The surface to keep in view is a stretch of β-sheet, with the loops and helix beside it, on an SRPBCC domain-containing protein from Mesorhizobium. It offers aromatic and aliphatic side chains, with acidic ones nearby, and our binder is an antibody Fv. Nothing here is measured: every structure and outcome is a computed prediction.

Here is the target: MDRKLVEPDVSDRPHDTRVERVMSASCQAIYRSFTTDWEGWFALEGALIADPVLNGQLFFVVEHEGKRHPHYGRFLTLEPDRKVELTWLTGTDGTQGAETVLSVDLEPRAGGCTLTLIHRGFYDQEHADHHGKSWEQILAGLDKRLTN

And here is the starting antibody, numbered sequentially along each chain: VH: QVQLQQSDAELVKPGASVKISCKASGYTSTSYYMHWVKQKPEQGLEWIGYIRVDRGKTKYNEKFKGKATLTADKSSSTAYMQLNSLTSEDSAVYFCKMTSLDYWGQGTTLTVSS VL: DIVMTQSQKFMSTSLGNRVSVTCKASQNIDRMLAWFQQKPGQSPKTLIYSASTRASGVPDRFTGSGSGTDFTLTINNVQSEDLAEYFCQQFWSVPLTFGGGTKLEIK

In silico complex, binder last:
């Protein structure tokens, strides 16, 4: 049974954010982190589903201050070590139930990888900007984890 | 197309051990979780545990600790479940599944007869 | 452990009818629940994930609803091929427990 890709329509949710970072980690390590290796850098250990195939499911939980924040997604684009695109749906303090799109593009460079992250499909720019700031901190932490 | 192929049905005596295999093919990543599920007609489905095939990390339902041992061979994309000290209560169909999507093995029937 | 309760073990209906299969979690699991269909002699097949999202290839007559603790799988315009057992499973925390199942008979 072939999986059909269903692209989310974000035309009525035009707000986005873009983060670019030169990473010391390899493109391969970053690609794994955004496909199969969510545990230990972003997701709570033992949480739960990352099926990196076209339209495959992504579920995980982030625990912060004793509260669990579920994250729901599916994979849209998988180009090994170069690009991962997935949907990103969270609650009121996140995407407000909207199915947003996260795109991570990876360009190899000497001694690392240039990472470009675009997160689009937000209802308003305030939430988009908040996610962009969060991504900046998260990516710095990921790079530290992957290179130490 | 992803396919999970399980080993053949087993007929074994009480007290024995059995090792059921589940081979994944048609899947390009080795970084996936293989879950094991027990089904008895009157008891429904029970989650046994999972193994992360590329790293060997496991989680078990406490009910099955000591009964089941999950292992994997990354190079062949094959997961294994060993069941020890078999009794008639272990007679069931055992499924492997890759995540919550439509990647289930065909099932392996285990019959433990006195 | 999170207990998933499907209060009806058996349901009987006629072609074209609407049926609802319920599943109750012993604690809040948000939307981390899937529904599976198992036809006689077959492996389970995913119908609904994330409480309400249909899996690829699943007919529109299957819908899922609910969040928190109370979940419903609704089958509209029941067809003969819907003869199966239906299970819920939670993905909030290990052990990833199933409901007891609901067998749908069609007369």
């Amino acid at each position: 049974m072939d999986r059909k890709l269903v692209e989310p329509d974000v035309s009525d949710r035009p707000h986005d954010t873009r983060v670019e970072r030169v990473m010391s980690a390899s493109c391969q390590a970053i690609y794994r982190s955004f496909t199969t290796d969510w545990e230990g850098w972003f997701a709570l250990e033992g949480a739960l589903i990352a099926d990196p195939v076209l339209n495959g499911q992504l579920f995980f939980v982030v625990e912060h201050e004793g509260k669990r924040h579920p994250h729901y997604g599916r994979f849209l684009t998988l180009e090994p070590d170069r690009k991962v695109e997935l949907t990103w749906l969270t609650g009121t303090d996140g995407t407000q139930g909207a199915e947003t799109v996260l795109s991570v593009d990876l360009e190899p460079r000497a001694g690392g990888c240039t990472l470009t992250l675009i997160h689009r499909g937000f209802y308003d720019q305030e939430h988009a900007d908040h996610h962009g700031k969060s991504w900046e901190q998260i990516l710095a932490g990921l790079d530290k984890r992957l290179t130490n | 197309q992803v396919q999970l192929q399980q080993s053949d049905a087993e007929l074994v005596k009480p007290g024995a051990s059995v090792k059921i295999s589940c081979k994944a093919s048609g899947y390009t990543s080795t970084s996936y979780y293989m879950h094991w599920v027990k089904q008895k007609p009157e008891q429904g489905l029970e989650w046994i545990g999972y193994i992360r095939v590329d790293r060997g990390k496991t989680k078990y339902n406490e009910k099955f600790k000591g009964k089941a041992t999950l292992t994997a061979d990354k190079s062949s994309s094959t997961a294994y479940m060993q069941l020890n000290s078999l009794t008639s209560e272990d007679s069931a169909v055992y499924f492997c599944k890759m995540t919550s999507l439509d990647y289930w093995g065909q099932g392996t029937t285990l019959t433990v007869s006195s | 452990d999170i207990v998933m309760t499907q209060s009806q073990k058996f349901m009987s209906t006629s072609l074209g009818n609407r049926v609802s299969v319920t599943c109750k979690a012993s604690q809040n699991i948000d939307r981390m629940l899937a529904w599976f269909q198992q036809k006689p002699g077959q492996s389970p097949k995913t119908l609904i994930y994330s409480a309400s999202t249909r899996a690829s290839g699943v007919p529109d007559r299957f819908t899922g609803s609910g969040s928190g603790t109370d979940f419903t799988l609704t089958i509209n315009n029941v067809q003969s091929e819907d003869l199966a057992e239906y299970f819920c499973q939670q993905f909030w925390s290990v052990p990833l427990t199933f409901g007891g199942g609901t067998k749908l008979e069609i007369k």

At the outset, the light chain covers target F59, R68, P70 and Y72 on the sheet. Heavy-chain R52 and R55 form salt bridges with target D37, and heavy-chain K57 pairs with target E45. Each new design is built on the best so far, the working design, and compared with it.

## Design 1

We try heavy-chain Y103S with light-chain D30R, and predicted binding drops. Heavy-chain Y103 lies against target R3 and hydrogen-bonds to it, while light-chain D30, in CDR-L1, touches target P70 and hydrogen-bonds to target Y72. Serine has less reach, and arginine reverses a charge. The variant cannot be placed reliably, so its contacts are unknown, and we keep the start.

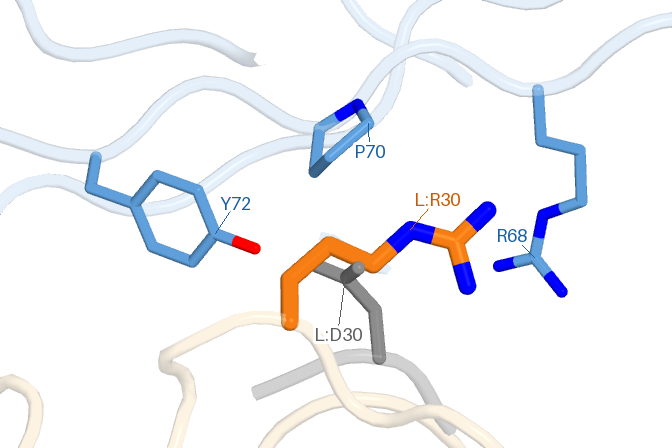
Light-chain D30R beside target R68, P70 and Y72, with the old side chain gray, the new one orange and the target's residues blue. These views use one predicted model apiece and draw its polar contacts as dashes; some don't hold up in repeat predictions, and the text doesn't count them.

## Design 2

According to the prediction, light-chain R31L and W92L make the binder worse at holding the target. R31 rests on target Y72 and hydrogen-bonds to it through its own backbone; W92, in CDR-L3, covers target R68 and P70. Leucine could keep a backbone bond but hardly replaces tryptophan's broad ring. That is only inference, since no dependable arrangement emerges.

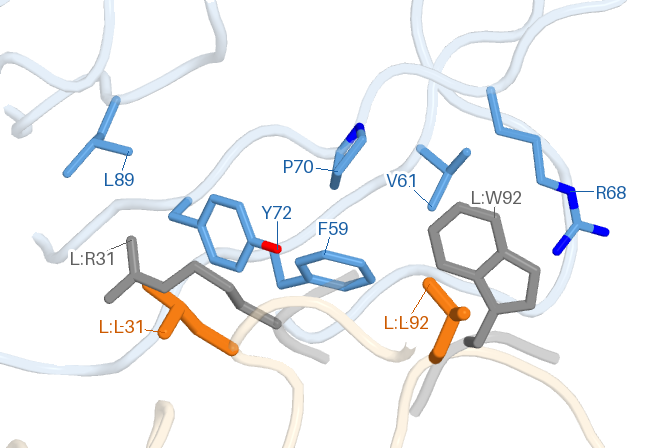
Light-chain W92L and R31L with target F59, V61, R68, P70 and Y72.

## Design 3

Heavy-chain S31R with light-chain R31I is classed as reducing predicted affinity. The small CDR-H1 serine sits against target T36, where arginine may be crowded or repelled by target R32. The docking is uncertain, and with light-chain R31 also replaced, we cannot blame either substitution.

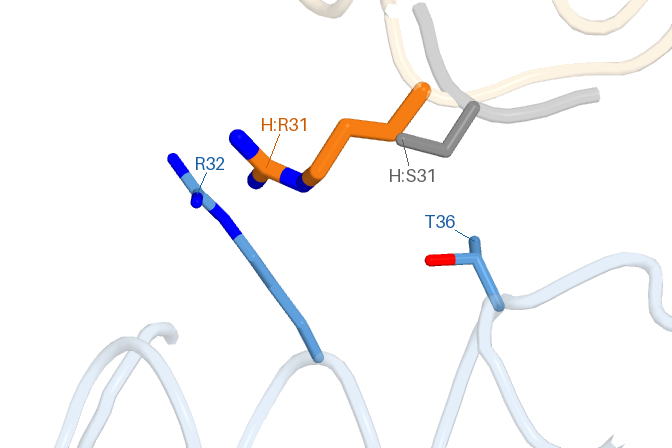
Heavy-chain S31R near target R32 and T36.

## Design 4

Next come heavy-chain Y103D and light-chain S50W, and modelled binding falls. Aspartate could in principle pair with target R3, but it gives up the tyrosine ring. Light-chain S50, in CDR-L2, tucks against target F59 and Y72, perhaps leaving too little room for tryptophan. The model offers no trustworthy complex to check.

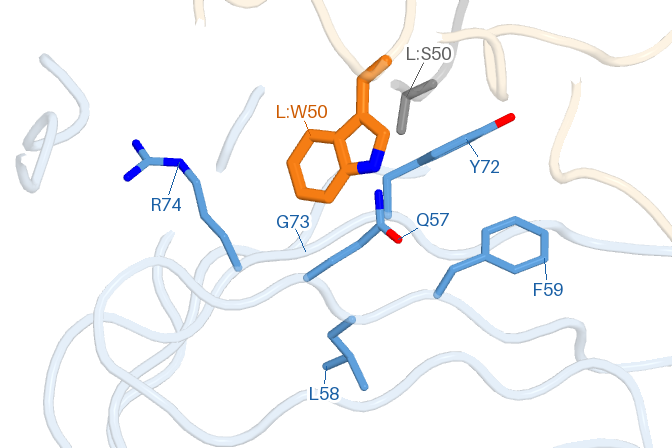
Light-chain S50W among target Q57, F59 and Y72.

## Design 5

Light-chain D30Y and L96I leave the binder with a weaker predicted hold. L96 has no stable contact to lose, which points tentatively to D30: a bulky tyrosine may not reproduce its hydrogen bond to target Y72. The new contacts remain unresolved.

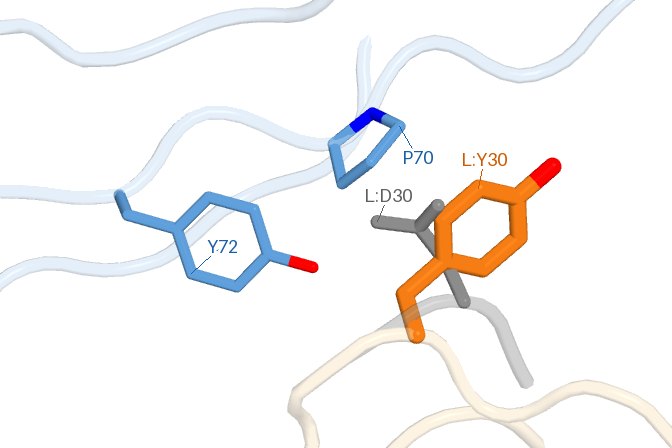
Light-chain D30Y next to target P70 and Y72.

## Design 6

Heavy-chain S31T with light-chain M32I comes out as affinity-reducing in the model. Both look conservative, yet both add a branch next to the backbone. Light-chain M32 fits among target F59, P70 and Y72, where its flexibility may matter, and threonine could crowd target T36. The placement is again doubtful, and the start remains our working design.

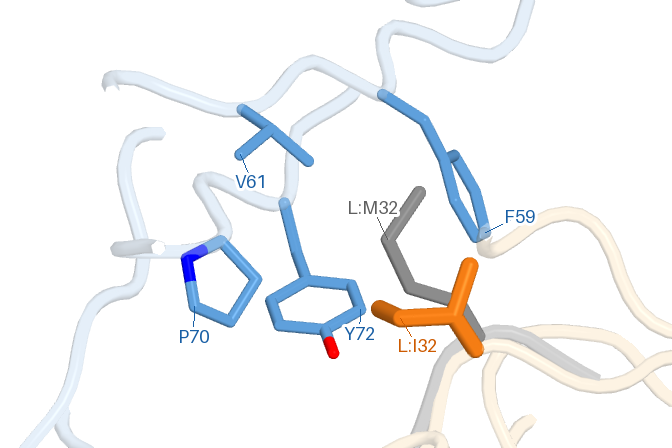
Light-chain M32I, laid onto the earlier design's pose, with target F59, V61, P70 and Y72.

## Design 7

We try heavy-chain S29Y and L101I, and predicted binding rises. In CDR-H1, the serine only grazes target P52, whereas tyrosine lies against both P52 and V53. In CDR-H3, leucine's contact with target Q57 gives way to isoleucine's with target D51. A ring covering a nonpolar loop is a plausible gain, though the substitutions are not separated. Both enter the working design.

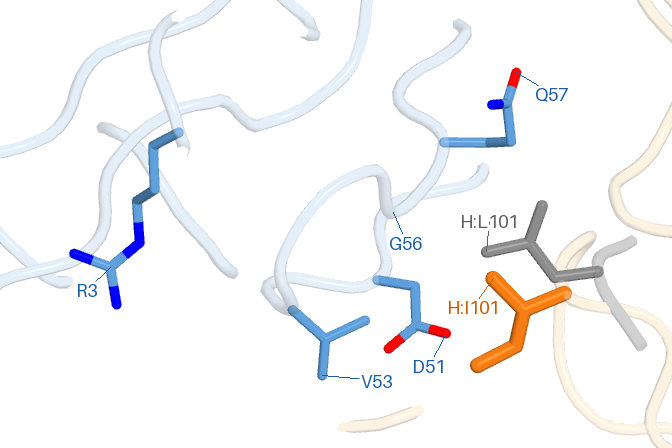
Heavy-chain L101I near target D51, V53 and Q57.

## Design 8

By the prediction, light-chain D30Y and V94P make the binder much worse at holding the target. Once more we replace the aspartate that bonds to target Y72. V94 merely brushes target G46, but proline could distort CDR-L3, which also carries W92. No convincing binding mode appears, and we keep neither.

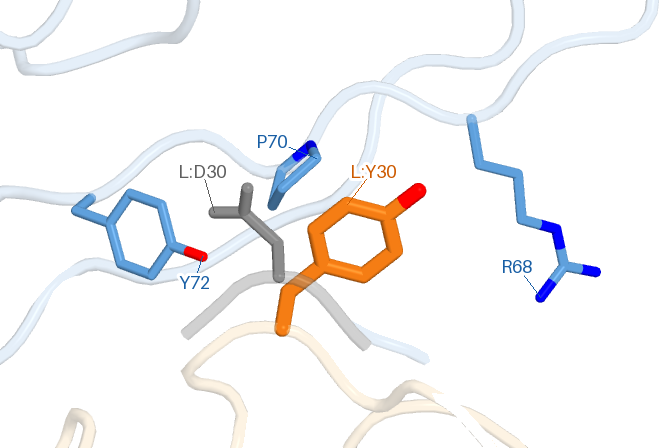
Light-chain D30Y with target R68, P70 and Y72.

## Design 9

Heavy-chain R55K with light-chain S50D lowers computed affinity. R55, in CDR-H2, bridges to target D37 while sitting near the like charge of target R32; lysine keeps the charge but has fewer ways to hydrogen-bond. Light-chain S50 now only skims target F59 and Y72, and aspartate may be costly to bury there. The model cannot settle the complex, so these remain guesses.

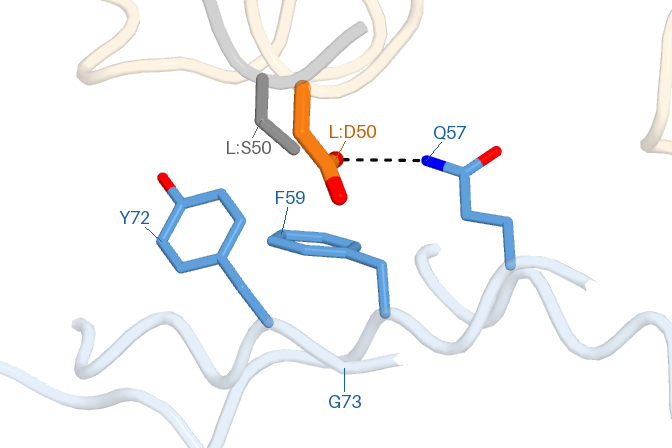
Light-chain S50D beside target Q57, F59 and Y72.

## Design 10

Now take heavy-chain S100A and light-chain S56R: modelled binding rises sharply. Light-chain S56, in CDR-L2, has no lasting contact, but arginine reaches target D51 for a salt bridge and leans on target V53. Heavy-chain S100 touches target Q57, whereas alanine lightly meets target T36, L48, A50 and P52.

Notice that the binder shifts. Heavy-chain Y29 moves from target P52 to R32, heavy-chain S31 trades target T36 for hydrogen bonds to R32, and heavy-chain Y27 loses a hydrogen bond to target D51. The salt bridge is an appealing explanation, but the smaller alanine and the repositioning may contribute too. This becomes the working design.

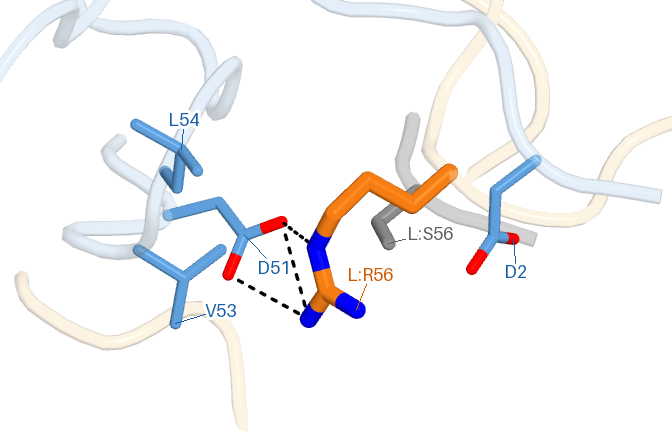
Light-chain S56R, with the old binder laid onto the new pose, near target D51 and V53.

## Design 11

The prediction has heavy-chain Y29S and R52S holding the target far less well. Tyrosine's contact with target R32 becomes serine's faint touch on target T36 and D37, and heavy-chain S52 cannot replace the salt bridge to D37. Heavy-chain S31 also loses its bonds to target R32. A new bridge from heavy-chain R55 to target E45 apparently cannot compensate, so the working design stands.

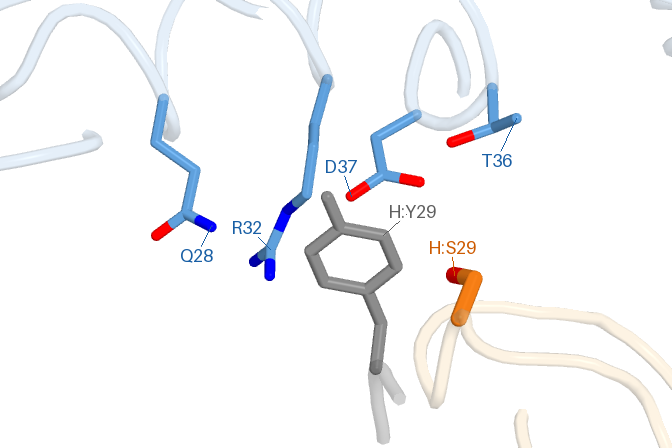
Heavy-chain Y29S near target R32, T36 and D37.

## Design 12

Heavy-chain H35P with Y50F is classed as enhancing predicted affinity. Proline gives up histidine's contact with target G46, while phenylalanine keeps tyrosine's contacts with target E45 and G46, suggesting the hydroxyl is dispensable.

The gains appear elsewhere: heavy-chain Y33 hydrogen-bonds to the backbone of target E39, heavy-chain T99 also bonds to E39, and heavy-chain K57 settles against target E45. Some contacts with target L48 and G46 disappear. The substituted residues' own contacts do not explain the result; their neighbours may simply fit better. We carry both forward.

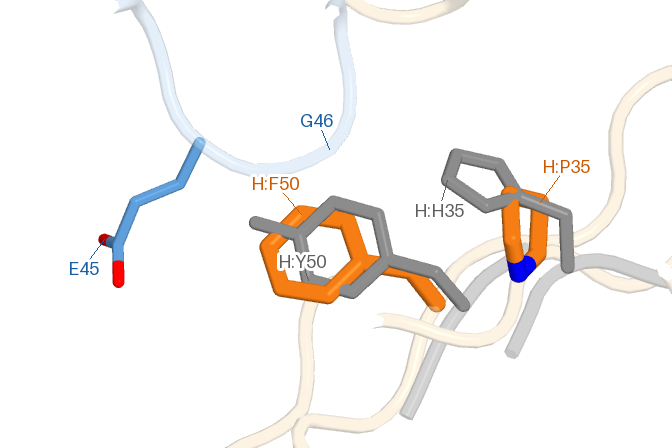
Heavy-chain Y50F and H35P beside target E45 and G46.

## Design 13

We try heavy-chain Y33R and D102L, and computed binding drops steeply. Arginine makes salt bridges with target E39 and E45, but lacks tyrosine's bond to the E39 backbone. In CDR-H3, D102 touches target I49 and forms a backbone-to-backbone hydrogen bond with target A50; leucine keeps neither. Heavy-chain S31 again lets go of target R32. Added charge pairs apparently cannot offset these losses, and we discard both substitutions.

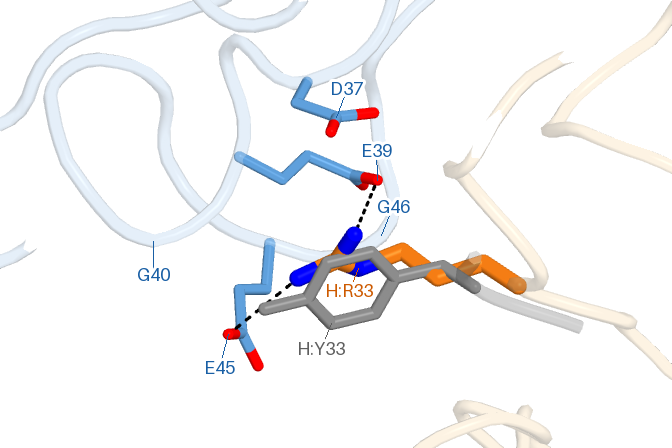
Heavy-chain Y33R with target D37, E39 and E45.

## Design 14

According to the model, heavy-chain T99L and D102G greatly weaken the binder's hold. Both original residues pair their backbones with target A50, and T99 also touches target L48 and hydrogen-bonds to target E39. Leucine has no hydroxyl, and glycine may loosen the loop, although no reliable structure confirms this. The working design is unchanged.

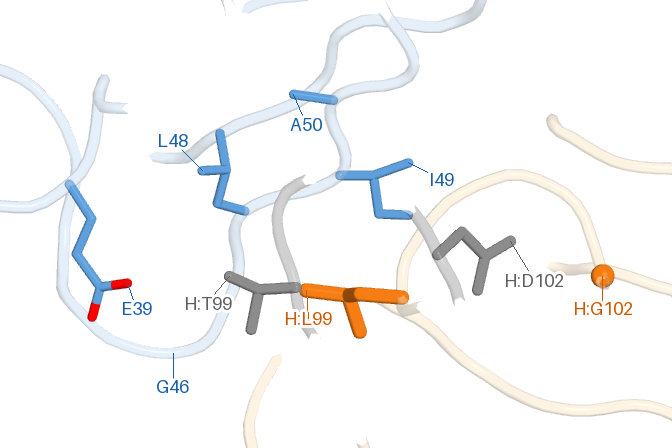
Heavy-chain T99L and D102G near target E39, L48, I49 and A50.

## What this target wants

The best overall is design 12, with a confidently modelled interface and predicted binding far better than the start. It carries heavy-chain S29Y, H35P, Y50F, S100A and L101I, plus light-chain S56R.

Its sequence is: VH: QVQLQQSDAELVKPGASVKISCKASGYTYTSYYMPWVKQKPEQGLEWIGFIRVDRGKTKYNEKFKGKATLTADKSSSTAYMQLNSLTSEDSAVYFCKMTAIDYWGQGTTLTVSS VL: DIVMTQSQKFMSTSLGNRVSVTCKASQNIDRMLAWFQQKPGQSPKTLIYSASTRARGVPDRFTGSGSGTDFTLTINNVQSEDLAEYFCQQFWSVPLTFGGGTKLEIK

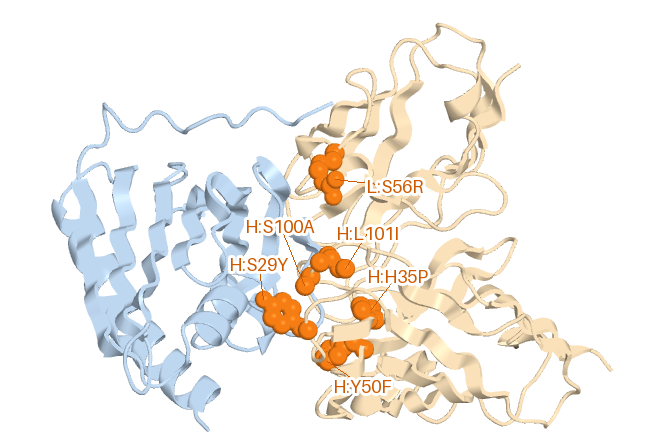
The final complex, target pale blue and binder pale orange, with side chains that differ from the start as orange spheres.

Remember that substitutions come in pairs, so individual preferences are inferred. On the sheet, the predictions favor flexible light-chain M32 and aromatic Y49, F91 and W92 over the patch formed by target I49, F59, P70 and Y72. They also favor light-chain D30 and R31 bonding to target Y72, with a small, neutral light-chain S50 alongside.

Around the acidic residues, they favor positive partners: light-chain R56 for target D51, heavy-chain R52 for target D37 and heavy-chain K57 for target E45. Target R32 suits heavy-chain Y29's ring and S31's hydrogen bonds, while target E39 and E45 suit heavy-chain Y33, with F50 nearby. In CDR-H3, compact A100 and I101 sit between T99 and D102, whose backbones pair with target A50.

The predictions argue against bulk or charge at light-chain 50, branching at light-chain 32, enlarging heavy-chain S31, replacing light-chain D30, and adding salt bridges at the expense of backbone hydrogen bonds.